# Nanobody side chains at a DUF985 interface

The surface this nanobody covered, on a DUF985 domain-containing protein from Pseudomonadota, consisted of β-strands, a proline-bearing loop and a neighbouring helical patch. All structures and binding outcomes here were computed, with none measured experimentally.

Target sequence: MNNSEKLIKKLQMTPHPEGGHFKESYRDKNISLIYYLLKKNEKSHWHRLTKNEILHFYDGDPLIVSLSKNGIDMHKIILNNSEDQLSHFVVNSGTWFSMETKGEYSLIGCTVSPPFDYNDFELAPKKWEPKKS

Starting nanobody: QWQLVESGGGLVQAGGSLRLSCTASGRSSSILRDGWYRQTAGNEREWVAFIASRGKTIYADSVKGRFTISRDNAKNTVYLQMNSLKPEDTAVYYCARFVYDEERPPVDTYWGQGTPVTVSS

Folding the sequences together gives this model.
């Protein structure tokens, strides 16, 4: 059993609609938090929330986060535990984003405030991606 | 603590329809969402559909337009209406309930035992 499979079992993670695996680990009236894991060749498909989401890098290979505020222009950031990379990032409400690992797996936390609800979630069609206008 | 019981699975010809039911029993707690997953032999469970606490539905691309998730709160039952069934829809279907319980943080997920669906060509 490889490291990502051990983490999925240990954390009792399940497949997420956007791709990858998740486990909601905390919730109250103000905030929700999940573990989120992406394996090699998996993608968090383009999606957006009507709330802010904080991505916290925990473990594994670097995570590529692709972002588009307007659905047209795209840019990328890298999350990692390296001294010269960001270890967390706030995705503002309304911003489209997508994620993939640069290696075997990436494990992150995702914090949403106010607490996440699927009424706040929009998944793009699988073949959709931002385009330069 | 929730117990979930699926029913409605069976054998159906391609193009046919089935309605799966998931009856939940348990104590009063906050229901975050309900969902359906499916699993073929030797493969990981696959997400099919969610219905959120306020009723928004989302579907896997492979089932959009053919499957409808719904919930009857009075009967504490979640449904999956499956139309235009294809052989690739053959799987064991599991319902899942995601809950928040103030007495037992954190969030929990409850699963049924599964109901087999076979779609023959």
């Amino acid at each position: 059993m490889n490291n990502s499979e051990k983490l999925i079992k240990k954390l009792q993670m399940t497949p997420h609609p956007e791709g990858g695996h998740f486990k909601e680990s905390y919730r109250d009236k103000n905030i929700s938090l999940i573990y989120y894991l992406l394996k090699k060749n998996e993608k968090s498909h383009w999606h957006r929330l009507t709330k802010n989401e904080i991505l916290h890098f925990y473990d594994g290979d670097p995570l590529i986060v692709s972002l588009s505020k307007n659905g047209i222009d795209m840019h990328k950031i890298i999350l990692n535990n390296s001294e010269d990379q960001l270890s967390h990032f706030v995705v503002n409400s309304g911003t489209w984003f997508s994620m993939e690992t640069k290696g075997e797996y990436s494990l992150i936390g995702c914090t949403v405030s106010p607490p996440f609800d699927y009424n706040d979630f929009e998944l793009a069609p699988k073949k959709w991606e931002p385009k330069k206008s | 603590q929730w117990q979930l019981v699926e029913s409605g699975g069976g054998l159906v010809q391609a193009g046919g329809s089935l309605r799966l039911s998931c009856t939940a029993s348990g104590r009063s707690s906050s229901i975050l969402r309900d969902g359906w997953y499916r699993q073929t032999a030797g493969n990981e469970r696959e997400w099919v559909a969610f219905i959120a606490s306020r009723g928004k539905t989302i579907y896997a691309d492979s089932v959009k337009g053919r499957f409808t998730i719904s919930r009857d709160n009075a009967k504490n039952t979640v449904y999956l209406q499956m139309n235009s069934l294809k052989p690739e829809d053959t799987a064991v279907y599991y319902c899942a309930r995601f809950v928040y319980d103030e007495e037992r943080p954190p969030v929990d997920t409850y699963w049924g035992q599964g109901t087999p669906v076979t779609v023959s060509s």

Numbering is sequential along each chain and follows no antibody scheme. Each round was compared with the parent sequence, meaning the best design up to that point.

## Round 1: I58F+F98P

I58F+F98P: essentially no change in predicted binding. In CDR2, Phe58 kept isoleucine's contacts with target Tyr118 and Phe121 but lost Pro17. In CDR3, Pro98 gave up a faint touch on target Thr14 and Phe22. Binder Arg33 also lost its salt bridge to target Glu24. The contacts did not explain why these losses were tolerated, and the parent sequence stayed.

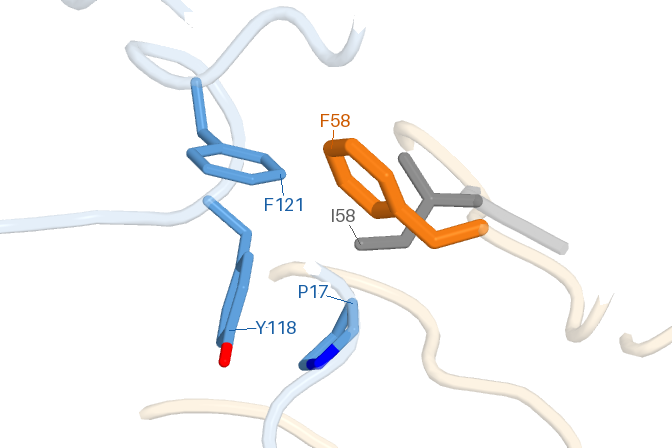
I58F beside target Pro17, Tyr118 and Phe121, with the old side chain gray, the new one orange and target residues blue. These views use one predicted model apiece and draw its polar contacts as dashes; the description keeps to bonds found in a majority of the models.

## Round 2: P106G

With P106G, binding to the target rose, per the model. In CDR3, Pro106 had rested against target Ser25, whereas glycine formed a backbone-to-backbone hydrogen bond with it. Unlike proline, glycine has a backbone NH and turns freely, which may have helped the loop meet this strand. The replacement was kept.

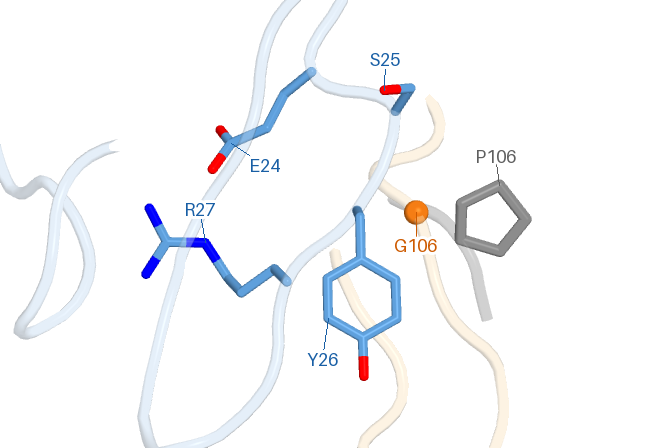
P106G beside target Glu24, Ser25, Tyr26 and Arg27.

## Round 3: Y100H+P105N

Carrying Y100H+P105N, the binder was predicted to attach far more firmly. In CDR3, His100 kept tyrosine's contact with target Arg27 and added a hydrogen bond to its backbone. Asn105 still touched target Tyr26 and now paired backbones with Arg27, although the Gly106 hydrogen bond disappeared. Better anchoring at Arg27 probably helped, and both replacements went forward.

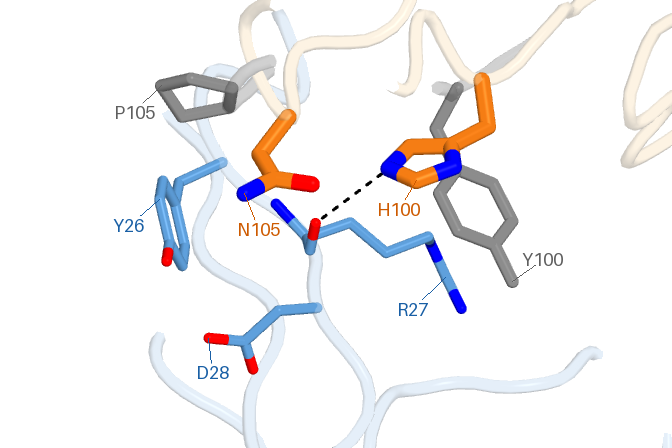
Y100H+P105N beside target Tyr26, Arg27 and Asp28.

## Round 4: H100Y

For H100Y, the model's call was worse. Tyrosine kept both of histidine's interactions with target Arg27, but binder Asn105 stopped nestling against that residue. This reversal showed that histidine mattered in its own right, perhaps because its smaller ring fitted better. His100 stayed.

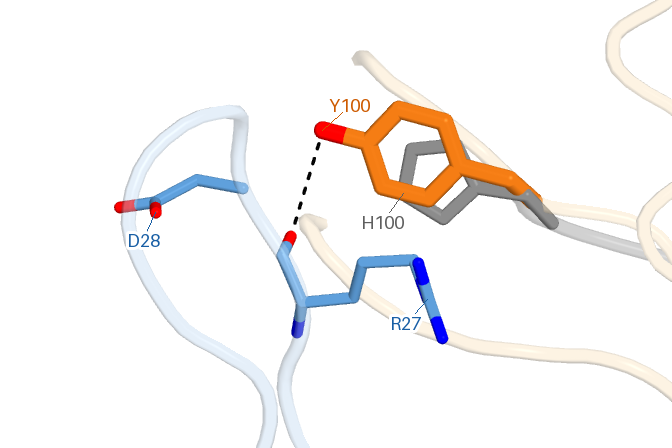
H100Y beside target Arg27 and Asp28.

## Round 5: F98I

Incorporating F98I left predicted affinity about the same. Phe98 had only grazed target Thr14 and Phe22, and isoleucine made no lasting contact, so there was apparently little to lose in this parent sequence. Phe98 was retained.

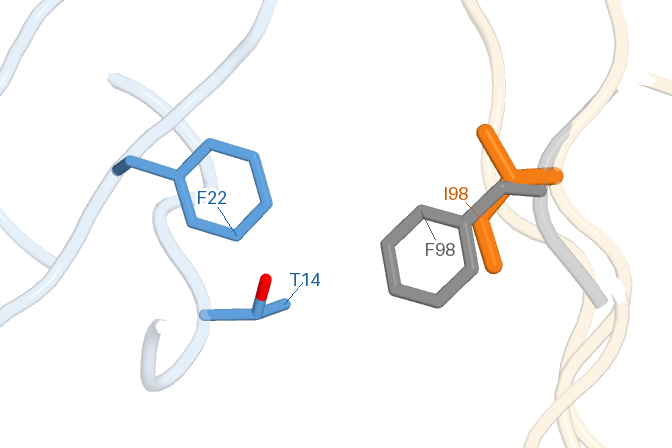
F98I beside target Thr14 and Phe22.

## Round 6: V107R

V107R: a far worse predicted binder. Val107 in CDR3 had lain against target Glu24, with its backbone hydrogen-bonded to target Lys23. The variant could not be placed reliably and was dropped. A long, positive side chain may have fitted poorly near target Lys23 and Arg27.

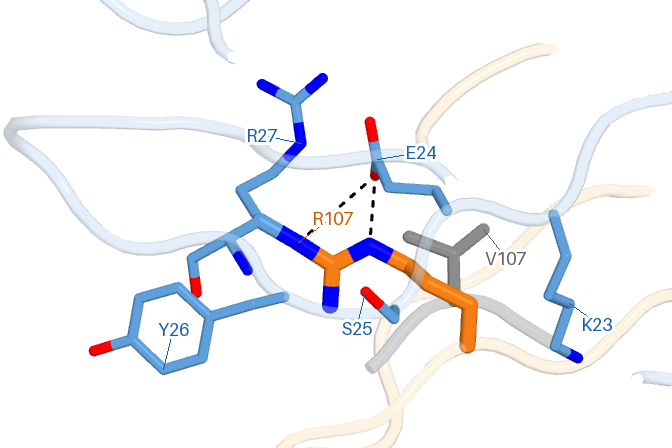
V107R beside the target stretch from Lys23 to Arg27.

## Round 7: N105P+T109P

With N105P+T109P, modelled binding rose. The restored Pro105 lost asparagine's packing against target Tyr26 and Arg27 but kept the backbone hydrogen bond. Pro109 brushed target Thr14 and Lys23, where threonine had made no stable contact, and binder Asp108 gained a salt bridge to Lys23. The prolines may have stiffened CDR3 in a useful shape. Both were kept, though neither was tested alone.

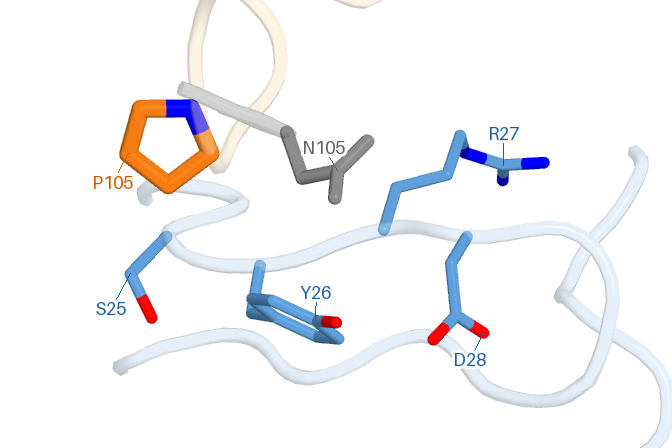
N105P beside target Ser25, Tyr26, Arg27 and Asp28.

## Round 8: K56Q

Carrying K56Q, the binder was expected to attach less firmly. Lys56 in CDR2 had hydrogen-bonded to the backbones of target Tyr118 and Phe121, while glutamine bonded to Asn119 instead. Lysine's reach and charged tip probably suited those backbone carbonyls better, and it stayed.

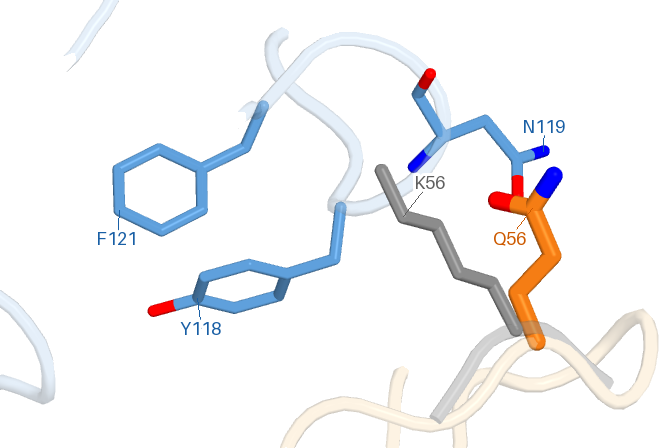
K56Q beside target Tyr118, Asn119 and Phe121.

## Round 9: F50R

For F50R, the computed verdict was far worse. Phe50 in CDR2 had sat against the rings of target Pro17 and Tyr118, and no dependable binding arrangement emerged with arginine. Burying a charge in that largely nonpolar contact was the likely problem. Phe50 remained.

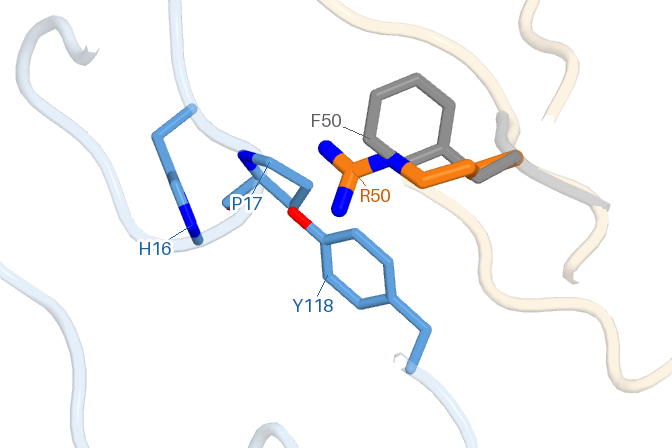
F50R, overlaid on the earlier design's pose, beside target His16, Pro17 and Tyr118.

## Round 10: A52G+H100F

Incorporating A52G+H100F sharply reduced predicted affinity. In CDR2, Gly52 lost alanine's light touch on target Asp117 and Tyr118. Phe100 contacted target Arg27 and Asp28, but its ring could not supply histidine's hydrogen bond. The salt bridge from framework Glu44 to target Lys39 also vanished. Either replacement could have contributed, and both were discarded.

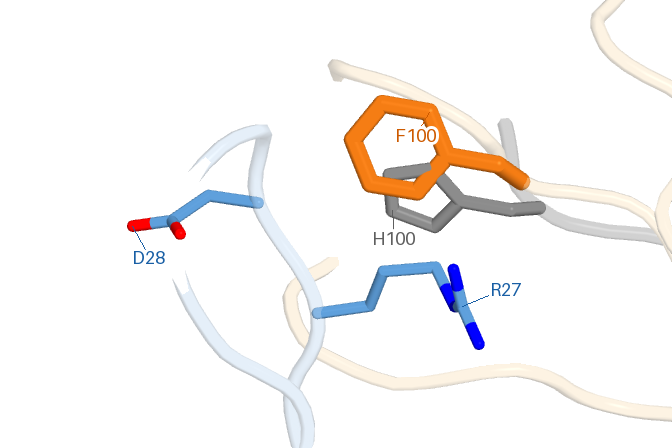
H100F beside target Arg27 and Asp28.

## Round 11: R33A

R33A: a better predicted binder. This CDR1 replacement removed a salt bridge to target Glu24 but preserved contact with target Tyr118. Binder Phe98 now settled onto target Thr14 and Phe22, and framework Tyr37 reached Thr14 too. Removing the bulky arginine seemingly allowed packing worth more than the charge pair. Ala33 was adopted.

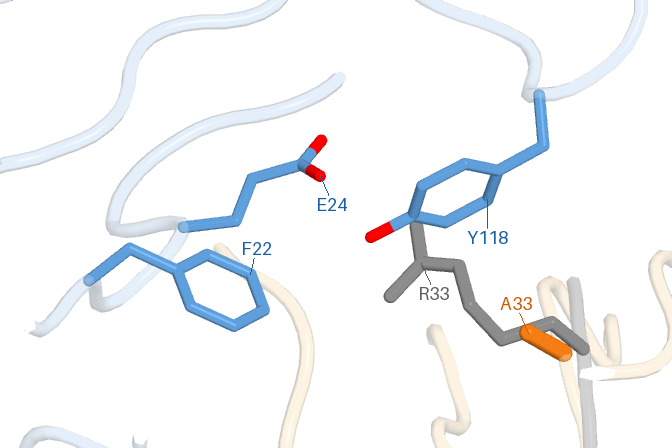
R33A beside target Phe22, Glu24 and Tyr118.

## Round 12: H100L

With H100L, binding dropped steeply, per the model. Leucine still leaned on target Arg27 but lost the hydrogen bond to its backbone, as phenylalanine had. Nonpolar contact alone appeared insufficient here, and His100 stayed.

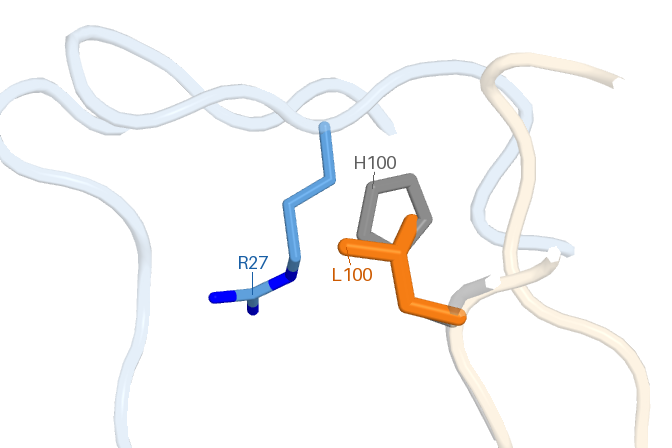
H100L beside target Arg27.

## Round 13: F98K

Carrying F98K, the binder was predicted to attach far less firmly. The variant had no trustworthy placement, so its contacts were unknown. Since R33A, Phe98 had lain against target Thr14 and Phe22, where a charged group was probably unwelcome. The parent sequence stood.

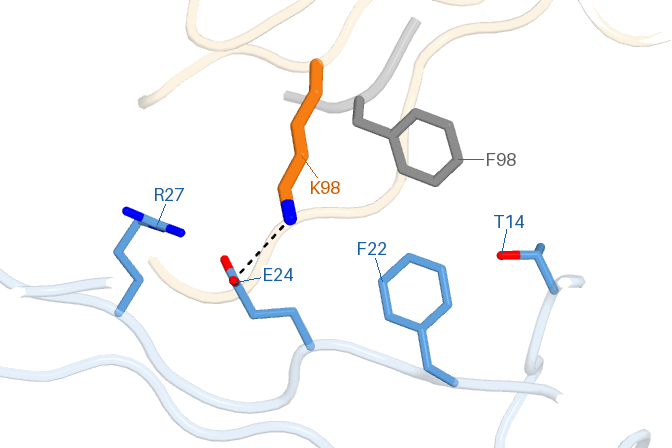
F98K beside target Thr14, Phe22, Glu24 and Arg27.

## Round 14: P105I

For P105I, the prediction was worse. Isoleucine preserved the backbone hydrogen bond with target Arg27 and added contact with Tyr26, but binder Phe98 slipped off target Thr14. Proline's restraint on the loop may have mattered more than added surface. Pro105 was retained.

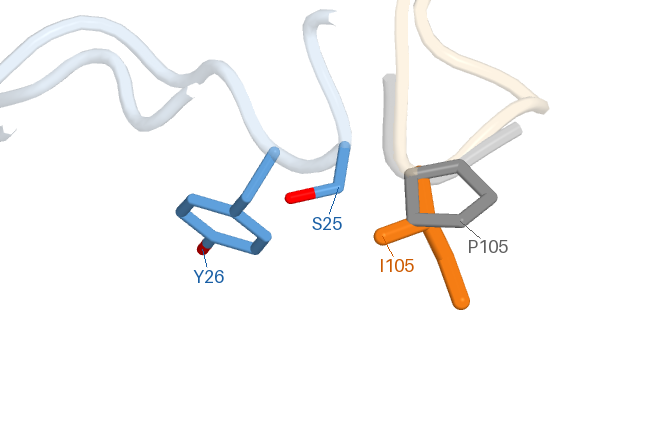
P105I beside target Ser25 and Tyr26.

## Round 15: R54K

Incorporating R54K did not appreciably alter computed affinity. Arg54 in CDR2 had formed a salt bridge with target Asp117 and lain against Asn119, while lysine merely skimmed Asn119. That charge pair apparently contributed little. The parent sequence was unchanged.

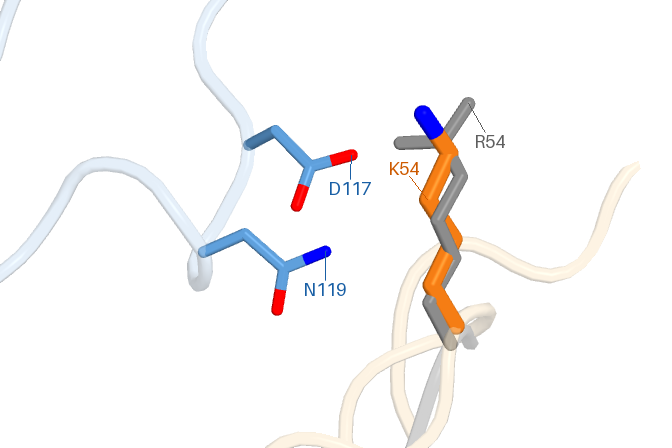
R54K beside target Asp117 and Asn119.

## Round 16: V107W

V107W: a far worse binder in the model. Tryptophan touched target Glu24 and Ser25, but valine's backbone hydrogen bonds to target Lys23 and Glu24 were lost, along with the bond from binder Pro105 to target Arg27. The large ring probably pushed CDR3 out of alignment with the strand. Val107 stayed.

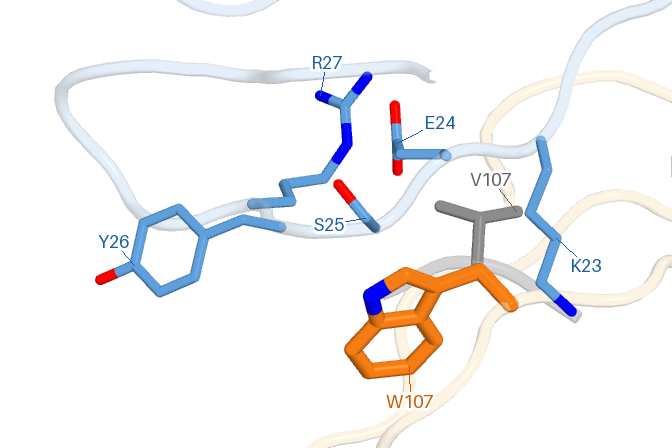
V107W beside the target stretch from Lys23 to Arg27.

## Round 17: F98R

With F98R, modelled binding fell sharply. Arginine kept contact with target Phe22 and hydrogen-bonded to Thr14, but binder Tyr37 lost both its Thr14 contact and its hydrogen bond to the backbone of target Pro15. As with lysine, a long cation seemed to disrupt this patch. Phe98 remained.

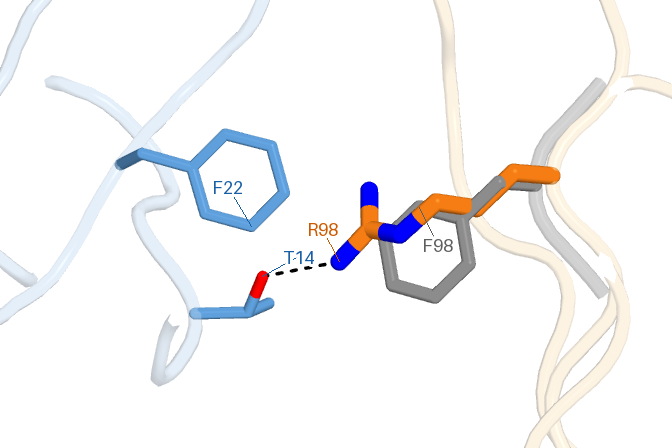
F98R beside target Thr14 and Phe22.

## Round 18: P105G

Carrying P105G, the binder was expected to attach less firmly. Glycine made the same backbone hydrogen bond with target Arg27, so the contacts did not explain the decline. A more flexible loop may have cost more to order on binding. Pro105 stayed.

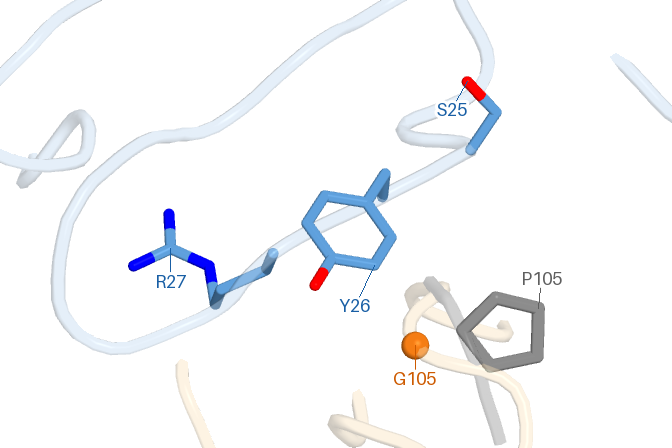
P105G beside target Ser25, Tyr26 and Arg27.

## The resulting design

The best design came from round 11 and carried R33A+Y100H+P106G+T109P, with position 105 back at its original proline. It was predicted to bind far better than the starting nanobody, and its interface was modelled with confidence.

Final sequence: QWQLVESGGGLVQAGGSLRLSCTASGRSSSILADGWYRQTAGNEREWVAFIASRGKTIYADSVKGRFTISRDNAKNTVYLQMNSLKPEDTAVYYCARFVHDEERPGVDPYWGQGTPVTVSS

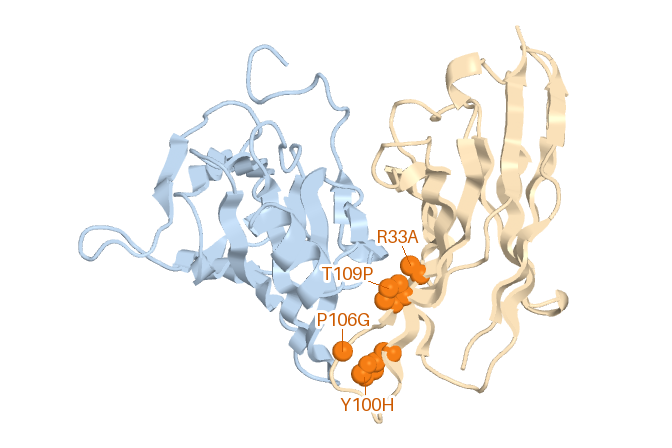
The final complex, with the target pale blue, the binder pale orange and side chains that differ from the start as orange spheres.

## What this target wants from a binder

The predictions favored a CDR3 that hydrogen-bonded along the target strand from Lys23 to Arg27. On the binder, that meant a small polar ring at His100, a restrained backbone at Pro105, glycine over proline at 106 and a compact Val107. Pro109 and the salt bridge from Asp108 to target Lys23 belonged to this arrangement, though their separate value was not established.

Elsewhere, the model favored binder Phe50 against target Pro17 and Tyr118, and binder Lys56 reaching the backbone of target Tyr118 and Phe121. A small residue at binder position 33 appeared to let Phe98 and Tyr37 close onto the target around Thr14.

The replacements to avoid, by these predictions, were positive charges at binder positions 50, 98 and 107, bulk at 107, and purely nonpolar side chains at 100. Salt bridges were a poor guide: the one to target Asp117 was dispensable, and the design improved when the arginine paired with target Glu24 was removed.